# Substitutions in a minibinder against a BFN domain-containing protein

The target was a BFN domain-containing protein: MQIDQEQDPDYDSVKIDYVGFVDPYAVEGMVVLKSDEGKEFHMRAFSGEVAKHISSFGETHGEAAPSIYKMIEEICEQNELVLVKVKIYESGDVLRANLYFTGKKDLVLRNYRASDAMALGAFYNIPILVRKNLLKESVEAE

The starting binder was: MSLEEKAKEVLRQAPNFTEEVMLAIGYYAAKEAKGDLDKFIRLYKKYMKKIKLPPRNIKAIFRFFIREGLAELSEEEFEEELRKRIARQ

A model of the two together, with the target as the first chain:
Amino acid sequence: MQIDQEQDPDYDSVKIDYVGFVDPYAVEGMVVLKSDEGKEFHMRAFSGEVAKHISSFGETHGEAAPSIYKMIEEICEQNELVLVKVKIYESGDVLRANLYFTGKKDLVLRNYRASDAMALGAFYNIPILVRKNLLKESVEAE
Amino acid sequence: MSLEEKAKEVLRQAPNFTEEVMLAIGYYAAKEAKGDLDKFIRLYKKYMKKIKLPPRNIKAIFRFFIREGLAELSEEEFEEELRKRIARQ
């Protein structure tokens, strides 16, 4: 099978390299998104509660505490929707995101808050893409 | 070429994790699993092991392949369906 890696040449796939807080009271979250080439995007200015959720997704507690992300998963499963990717971009100096669903129908939810869409993408372990113009070279080789 | 070797070829062509990679690996896993969800999950994890953890919605991906008959398609037919789907986005 031939795979066209440049179906959307304006975006790169990223991983969450770090999640934490800007302040000691955990009011503001911070995330480092990193491409396979080592370019980075540092997302700030979002609720520390979102960063706390992202930090918890890797824990193996089973269904210890259902969250809004789990609620969305259950709704999607009951409606035969499959979230397949999230794209993060800047519009009007604000970070936005689009969520792409397939399954019973194709659906694109547009112009959502980037931090929320990123958290949902991280919950699902699905492709998170960032527009190339947001990615910057690290000063230190990574 | 075995389905496993074809899945590995997808990963060699496209090291970045994208919708195309996610669904192409799903195609080969679904084709070999022949309607068995537990086998699909094992195969998907096996093919993806060098890239990342499997998607949390892996069961939904499996049901999507079964519902749409995508595993019954030839590679060429599946490639065309995938292109059409992405173009509609």
């Amino acid at each position: 099978m031939q795979i066209d890696q440049e179906q959307d040449p304006d975006y790169d796939s990223v991983k969450i390299d770090y999640v934490g807080f800007v302040d000691p009271y955990a009011v503001e979250g911070m995330v480092v998104l990193k491409s396979d080439e080592g370019k980075e995007f540092h997302m700030r200015a979002f609720s520390g509660e979102v960063a706390k959720h992202i930090s918890s997704f890797g824990e193996t507690h089973g269904e210890a505490a259902p969250s809004i992300y789990k609620m969305i998963e259950e709704i999607c499963e009951q409606n035969e929707l499959v979230l397949v990717k999230v794209k993060i971009y800047e519009s009007g100096d604000v970070l936005r995101a689009n969520l792409y669903f397939t399954g019973k129908k194709d659906l694109v939810l547009r112009n959502y808050r980037a931090s929320d869409a990123m958290a949902l993408g991280a919950f699902y372990n699905i492709p998170i893409l960032v527009r190339k113009n947001l990615l910057k070279e690290s000063v230190e080789a990574e | 070429m075995s389905l496993e070797e074809k899945a590995k070829e997808v990963l060699r062509q496209a090291p970045n994790f994208t919708e195309e990679v996610m669904l192409a690996i799903g195609y080969y896993a679904a084709k070999e699993a022949k309607g068995d969800l537990d086998k699909f999950i094992r195969l998907y994890k096996k093919y993806m092991k060098k890239i990342k953890l499997p998607p949390r919605n892996i069961k939904a991906i499996f049901r999507f392949f079964i519902r749409e008959g995508l595993a019954e398609l030839s590679e060429e037919e599946f490639e065309e369906e995938l292109r059409k789907r992405i173009a509609r986005q």

All structures and effects here came from computation, not from experiment.

## The binder's loops and neighbouring helices

The first mutant changed binder glutamate 20 to asparagine, proline 54 to lysine and asparagine 57 to tyrosine, and was likely a major setback. Asn57 had hydrogen-bonded to the backbone of target Leu83, which a bulky tyrosine might not manage. The mutant could not be placed reliably, however, so the cause stayed open, and the starting design remained the running best.

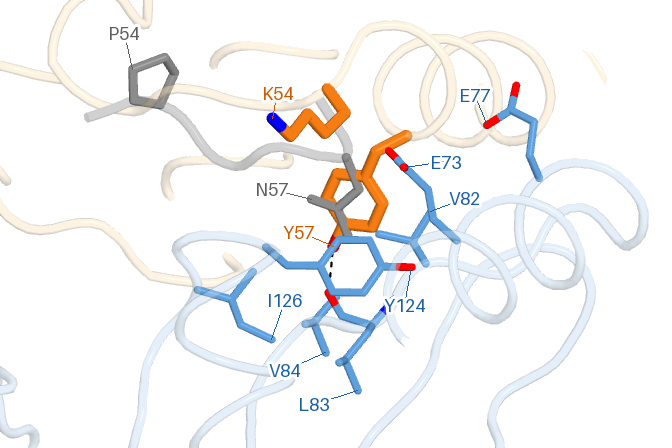
Asparagine 57 to tyrosine and proline 54 to lysine, with old side chains gray, new ones orange, and target residues, including Leu83 and Tyr124, blue. The close-ups each come from a single predicted structure, whose polar contacts are dashed; the text goes by what most predictions agree on, which may be fewer bonds.

Compared with the running best, the binder carrying asparagine 16 to lysine, leucine 53 to glutamate and glutamate 79 to glutamine showed a predicted gain in affinity. Positions 16 and 53 still only grazed the target, and Gln79 preserved the contacts with target Met1 and Gln2. Elsewhere, binder Glu20 gained a hydrogen bond to the backbone of target Asp4. Nothing singled out one substitution, and all three were carried forward.

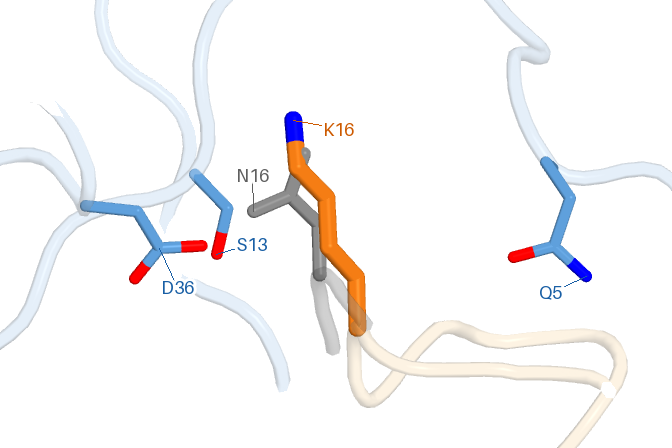
Asparagine 16 to lysine, with target Gln5, Ser13 and Asp36.

The computed effect of lysine 52 to histidine on affinity was beneficial. The lysine in this binder loop had lacked a lasting partner, whereas histidine rested against target Asn125. Its compact ring may have settled there more easily than a long, flexible chain. His52 joined the running best.

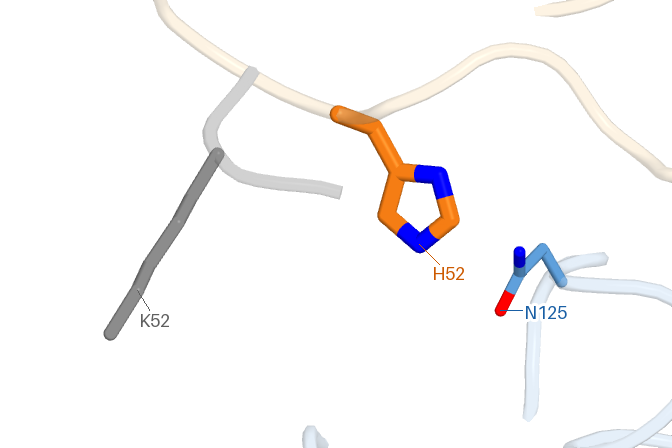
Lysine 52 to histidine beside target Asn125, with the old binder overlaid on the new pose.

## Around the target's Met1 and its acidic residues

Introducing tyrosine 27 to methionine in the binder's second helix gave no real shift in predicted binding. The ring had leaned on target Met1, which the new methionine only brushed, so that particular contact seemed dispensable. The substitution was not kept.

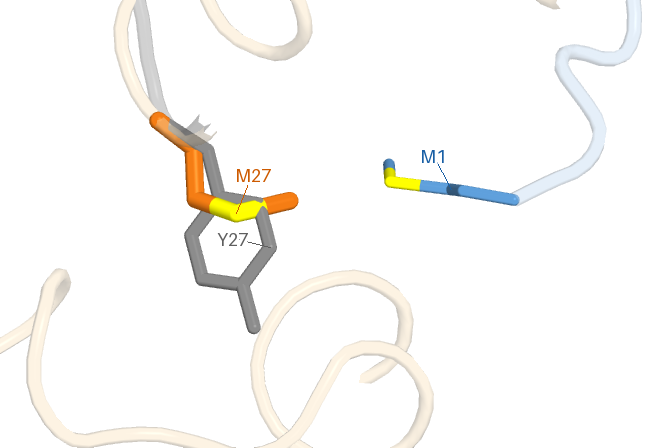
Tyrosine 27 to methionine, with target Met1.

Taken as a whole, the mutant with tyrosine 28 to histidine, histidine 52 to phenylalanine and phenylalanine 64 to isoleucine was predicted to bind far less tightly than the running best. Position 28 lost its hydrogen bond to the backbone of target Met1, position 52 let go of target Asn125, and position 64 traded target Thr102 for Val82. Any of these could have mattered, and the mutant was dropped.

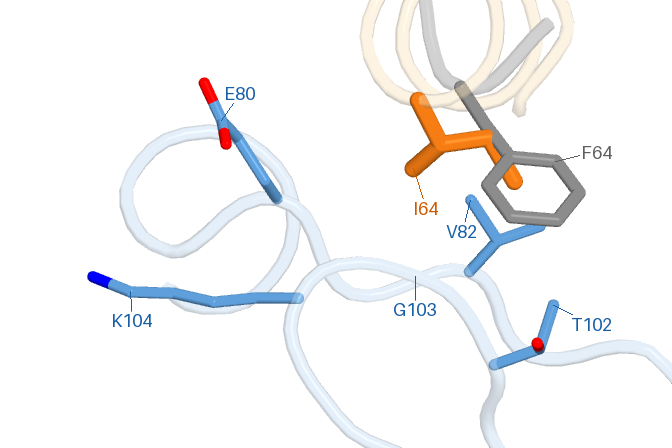
Phenylalanine 64 to isoleucine, with target Val82, Thr102 and Gly103.

With glutamine 13 to glutamate, glutamate 20 to asparagine and arginine 56 to glutamine, the binder was expected to associate less readily. Asn20 removed a negative charge near target Asp8, but Glu13 lost hold of target Met1 and Gln2. Gln56 stayed against target Phe123 and Tyr124 while giving up Glu73, a natural partner for arginine. The losses apparently outweighed the relief, and the running best stood.

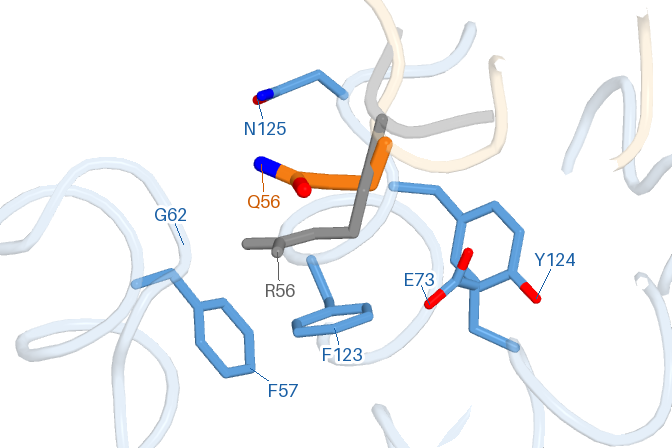
Arginine 56 to glutamine, with target Glu73, Phe123 and Tyr124.

Phenylalanine 78 to methionine, in the binder's fifth helix, was likely a large setback. Both side chains touched target Met1, but a broad, rigid ring may have made a better seat for it. The binder's tail also lost contacts with target Lys85, Tyr100 and Asp106. Phe78 stayed.

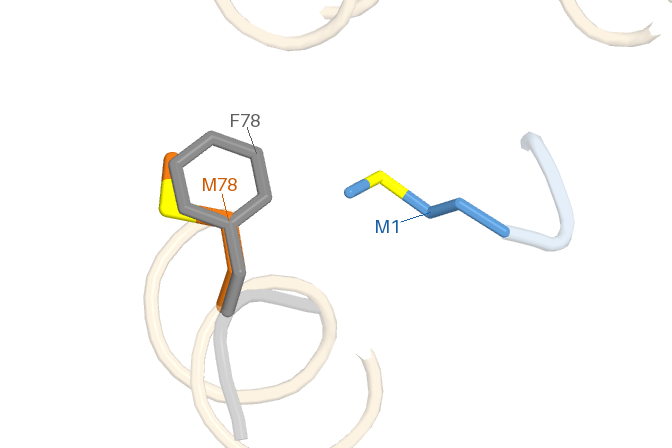
Phenylalanine 78 to methionine, with target Met1.

Against the running best, the binder carrying arginine 67 to histidine showed a loss of modelled affinity. From the fourth helix, arginine had formed a salt bridge with target Glu80. Histidine, shorter and mostly uncharged, scarcely reached that carboxylate, which plausibly explained the decline. Arg67 was retained.

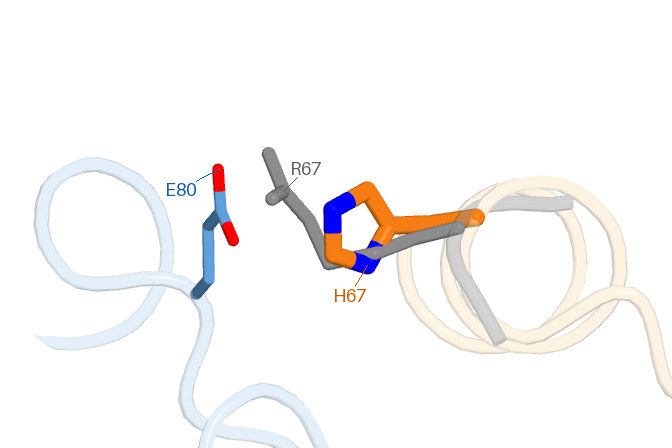
Arginine 67 to histidine, with target Glu80.

## The loop between the binder's first and second helices

The predicted effect of glutamine 13 to glutamate, alanine 14 to methionine and phenylalanine 17 to arginine was strongly detrimental. Phe17 had covered target Ile126 and Pro127 while its backbone bonded to target Ser13. Arginine lay against target Glu6 instead, and positions 13 and 14 lost their firm contacts. Leaving the hydrophobic patch probably contributed, though it was not tested alone. None of these substitutions was kept.

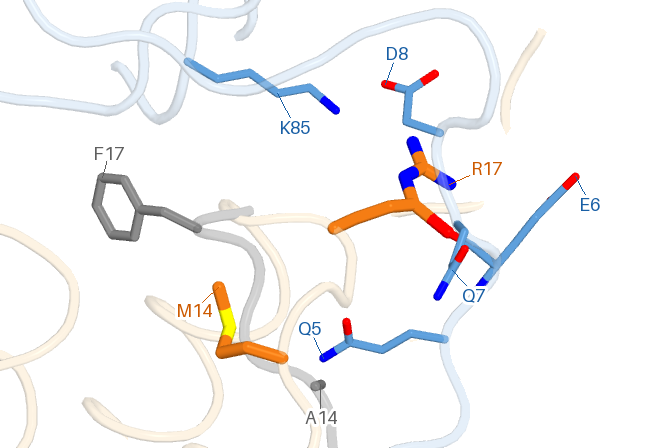
Phenylalanine 17 to arginine and alanine 14 to methionine, with target Gln5, Glu6 and Gln7 and the old binder overlaid on the new pose.

Changing lysine 16 to glycine left predicted binding about where it was. In the running best, Lys16 had formed salt bridges with target Asp12 and Glu37, which glycine could not make. Perhaps they added little, as often happens when water competes for charged groups. The lysine remained.

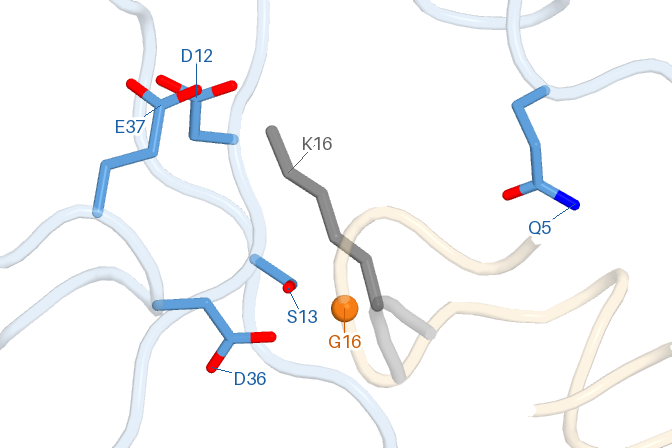
Lysine 16 to glycine, with target Asp12, Asp36 and Glu37.

Taken alone, the threonine 18 to asparagine mutant was expected to bind about as tightly as the running best. Threonine had hardly met the target, whereas asparagine hydrogen-bonded to the backbone of target Asp4. Meanwhile, binder Phe17 lost its bond to target Ser13, so gains and losses may have cancelled. Thr18 stayed.

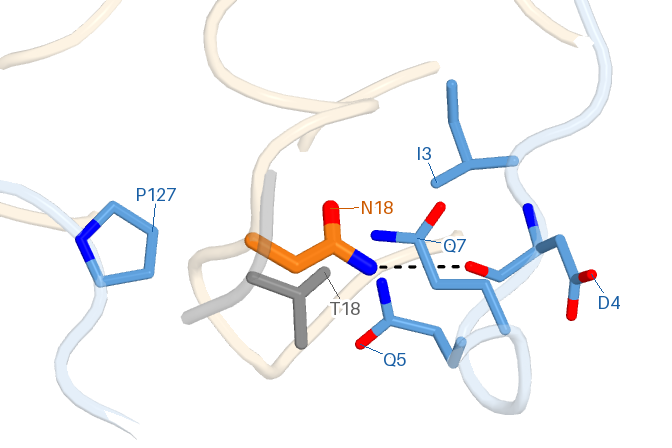
Threonine 18 to asparagine, with target Asp4, Gln5 and Pro127.

## Along the binder's second helix

With glutamate 19 to leucine, the modelled binder associated far less readily. Leucine still lay against target Val84 and Lys85, but could not reproduce the salt bridge to Lys85, and binder Gln89 lost its hydrogen bond to the same lysine. Since the packing survived, charge was probably what mattered here. Glu19 was retained.

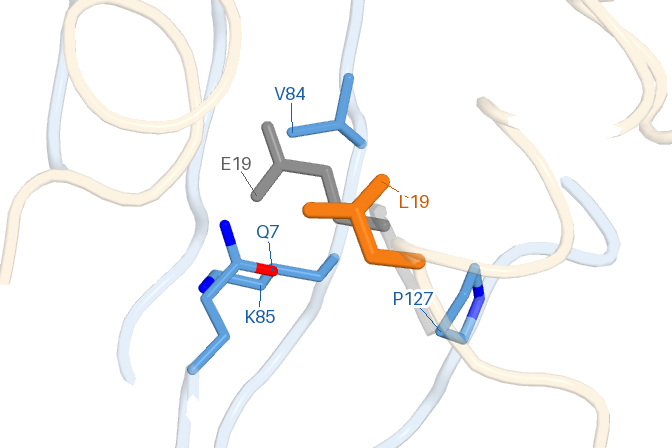
Glutamate 19 to leucine, with target Val84 and Lys85.

Tyrosine 28 to isoleucine, together with histidine 52 to leucine, was likely a severe setback. Neither aliphatic side chain held on to the target, so their links to its Met1 and Asn125, respectively, disappeared. Positions 28 and 52 had again changed together, leaving their shares of the loss unknown. The mutant was set aside.

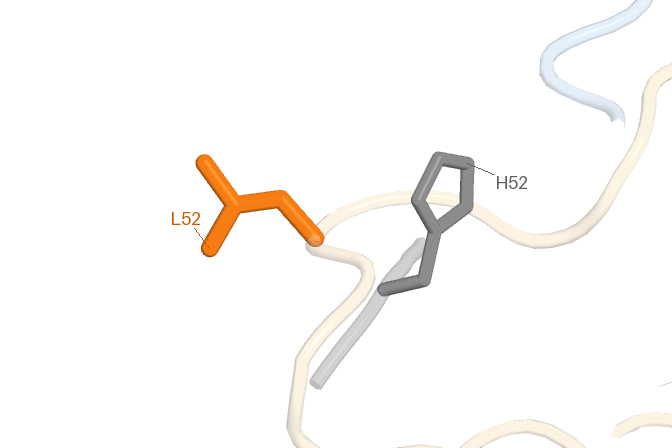
Histidine 52 to leucine, with the old binder overlaid on the new pose and no target residue close enough to draw.

Relative to the running best, the binder carrying methionine 22 to leucine and glutamate 81 to tyrosine showed a gain in computed affinity. Met22 had touched target Val84 and Pro127, while leucine sat against Ile126 and Pro127, a hydrophobic surface that may have suited its branched shape. Position 81 had no persistent target contact before or after, but an indirect contribution could not be excluded. Both were carried forward.

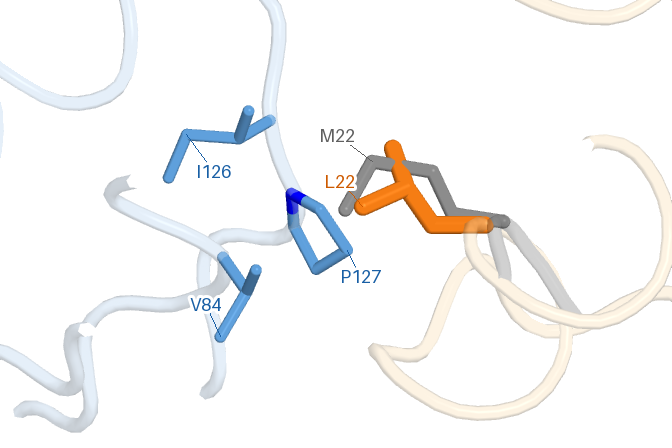
Methionine 22 to leucine, with target Val84, Ile126 and Pro127.

## Facing the target's amino-terminal stretch and strands

For phenylalanine 17 to leucine, glutamate 53 to histidine and phenylalanine 78 to leucine, the expected effect on affinity was highly detrimental. Leu17 kept target Ser13 and Pro127 but lost Ile126, and His53 exchanged packing against target Asn125 for a backbone hydrogen bond. Leu78 still touched target Met1, as methionine had earlier. Removing the aromatic rings was a plausible but unproven cause, and the running best stood.

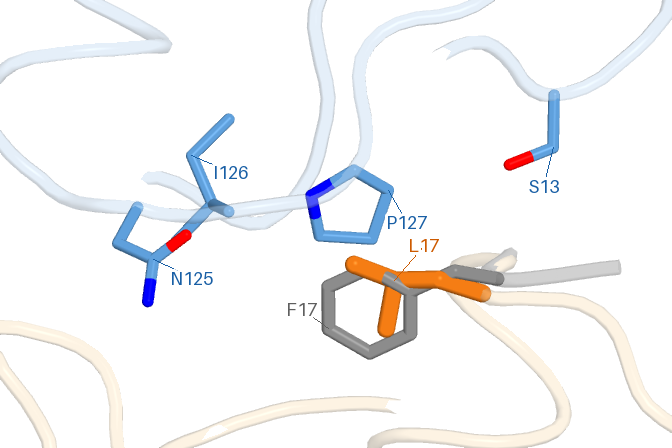
Phenylalanine 17 to leucine, with target Ser13, Ile126 and Pro127.

Introducing lysine 16 to valine and arginine 85 to asparagine brought a decline in predicted binding. Valine met target Asp36 in place of Gln5, Asp12 and Glu37. Asn85 lost the arginine's hydrogen bond to target Thr102 and its salt bridge with target Asp106. Since glycine had been tolerated at 16, position 85 seemed the likelier cause, though valine could have had its own cost. Neither was kept.

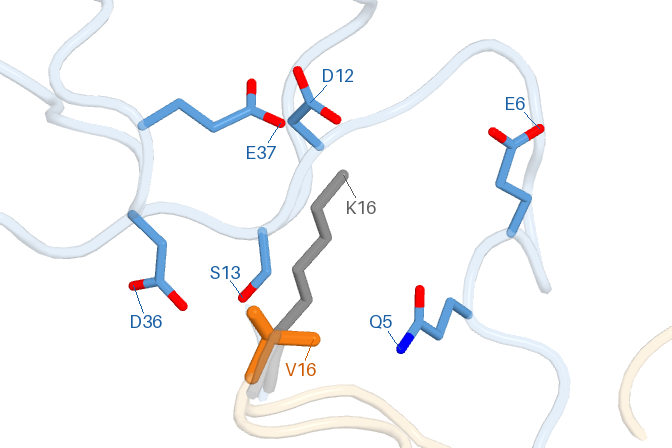
Lysine 16 to valine, with target Gln5, Asp12, Asp36 and Glu37.

Taken together, alanine 14 to tryptophan, alanine 24 to phenylalanine and glutamine 89 to methionine gave a mutant predicted to bind less tightly. Trp14 reached target Gln7 as well as Ile3 and Gln5, and Phe24 still met target Met1, but Met89 lost the hydrogen bond to target Lys85. Binder Lys16 and Glu20 also shed contacts, perhaps because the added bulk displaced the target's amino terminus. The mutant was dropped.

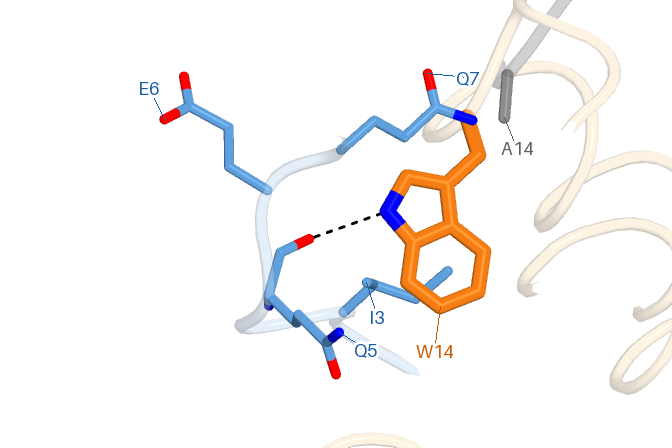
Alanine 14 to tryptophan, with target Ile3, Gln5 and Gln7.

With arginine 67 to lysine and phenylalanine 78 to glutamate, the binder was expected to associate much less readily. Arg67 had by now been resting on target Lys104, and lysine formed a salt bridge with target Glu80 instead. Glu78 lost contact with target Met1. A carboxylate is a poor partner for that nonpolar side chain, so, given the earlier results at 78, it was the stronger suspect. Neither substitution was adopted.

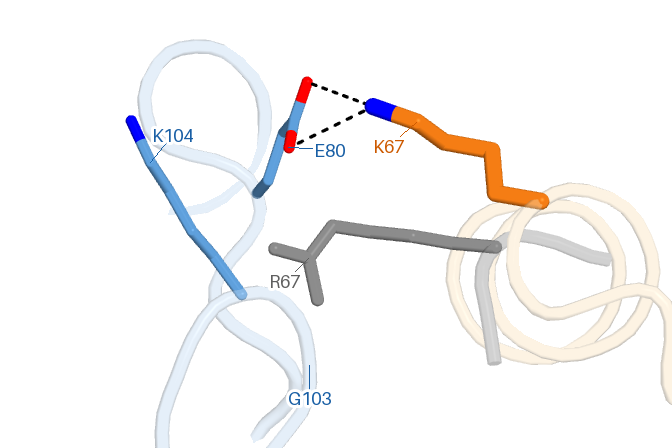
Arginine 67 to lysine, with target Glu80, Gly103 and Lys104.

## The whole interface

The best design overall carried asparagine 16 to lysine, methionine 22 to leucine, lysine 52 to histidine, leucine 53 to glutamate, glutamate 79 to glutamine and glutamate 81 to tyrosine. It was predicted to bind far better than the start, with a confidently modelled interface.

Its sequence was: MSLEEKAKEVLRQAPKFTEEVLLAIGYYAAKEAKGDLDKFIRLYKKYMKKIHEPPRNIKAIFRFFIREGLAELSEEEFQEYLRKRIARQ

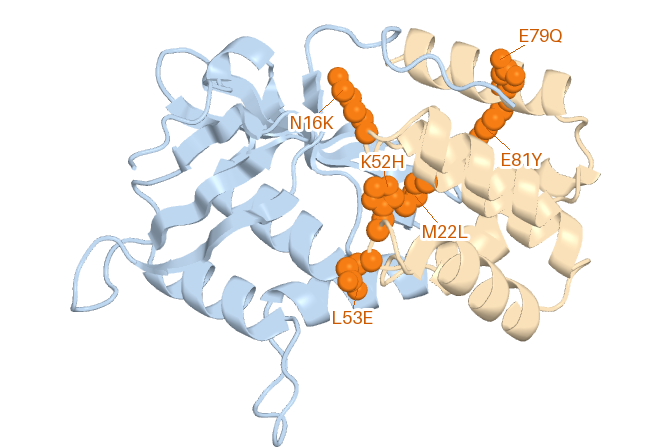
The whole final complex, with the target pale blue, the binder pale orange and the side chains that differ from the start as orange spheres.

So what did this target want from a binder? The predictions favored hydrophobic cover in two places. Around target Met1, the clearest case was for an aromatic ring at binder position 78, with Tyr28 supported only by combined substitutions. Over target Ile126 and Pro127, they favored binder Phe17 and Leu22, again on combined evidence.

Around those patches, they favored complementary charge: an acid at binder position 19 facing target Lys85, arginine at 67 near target Glu80 and, less certainly, arginine at 56 and 85 facing target Glu73 and Asp106. Histidine was preferred to lysine at 52, although its contact with target Asn125 did not persist in the final model. Binder positions 16, 18 and 27 each tolerated a substitution.

The changes to avoid, by these predictions, were giving up the ring at 78, neutralizing 19 or 67 and, more tentatively, replacing Phe17 or Tyr28 or putting bulky side chains at 14, 24 and 57.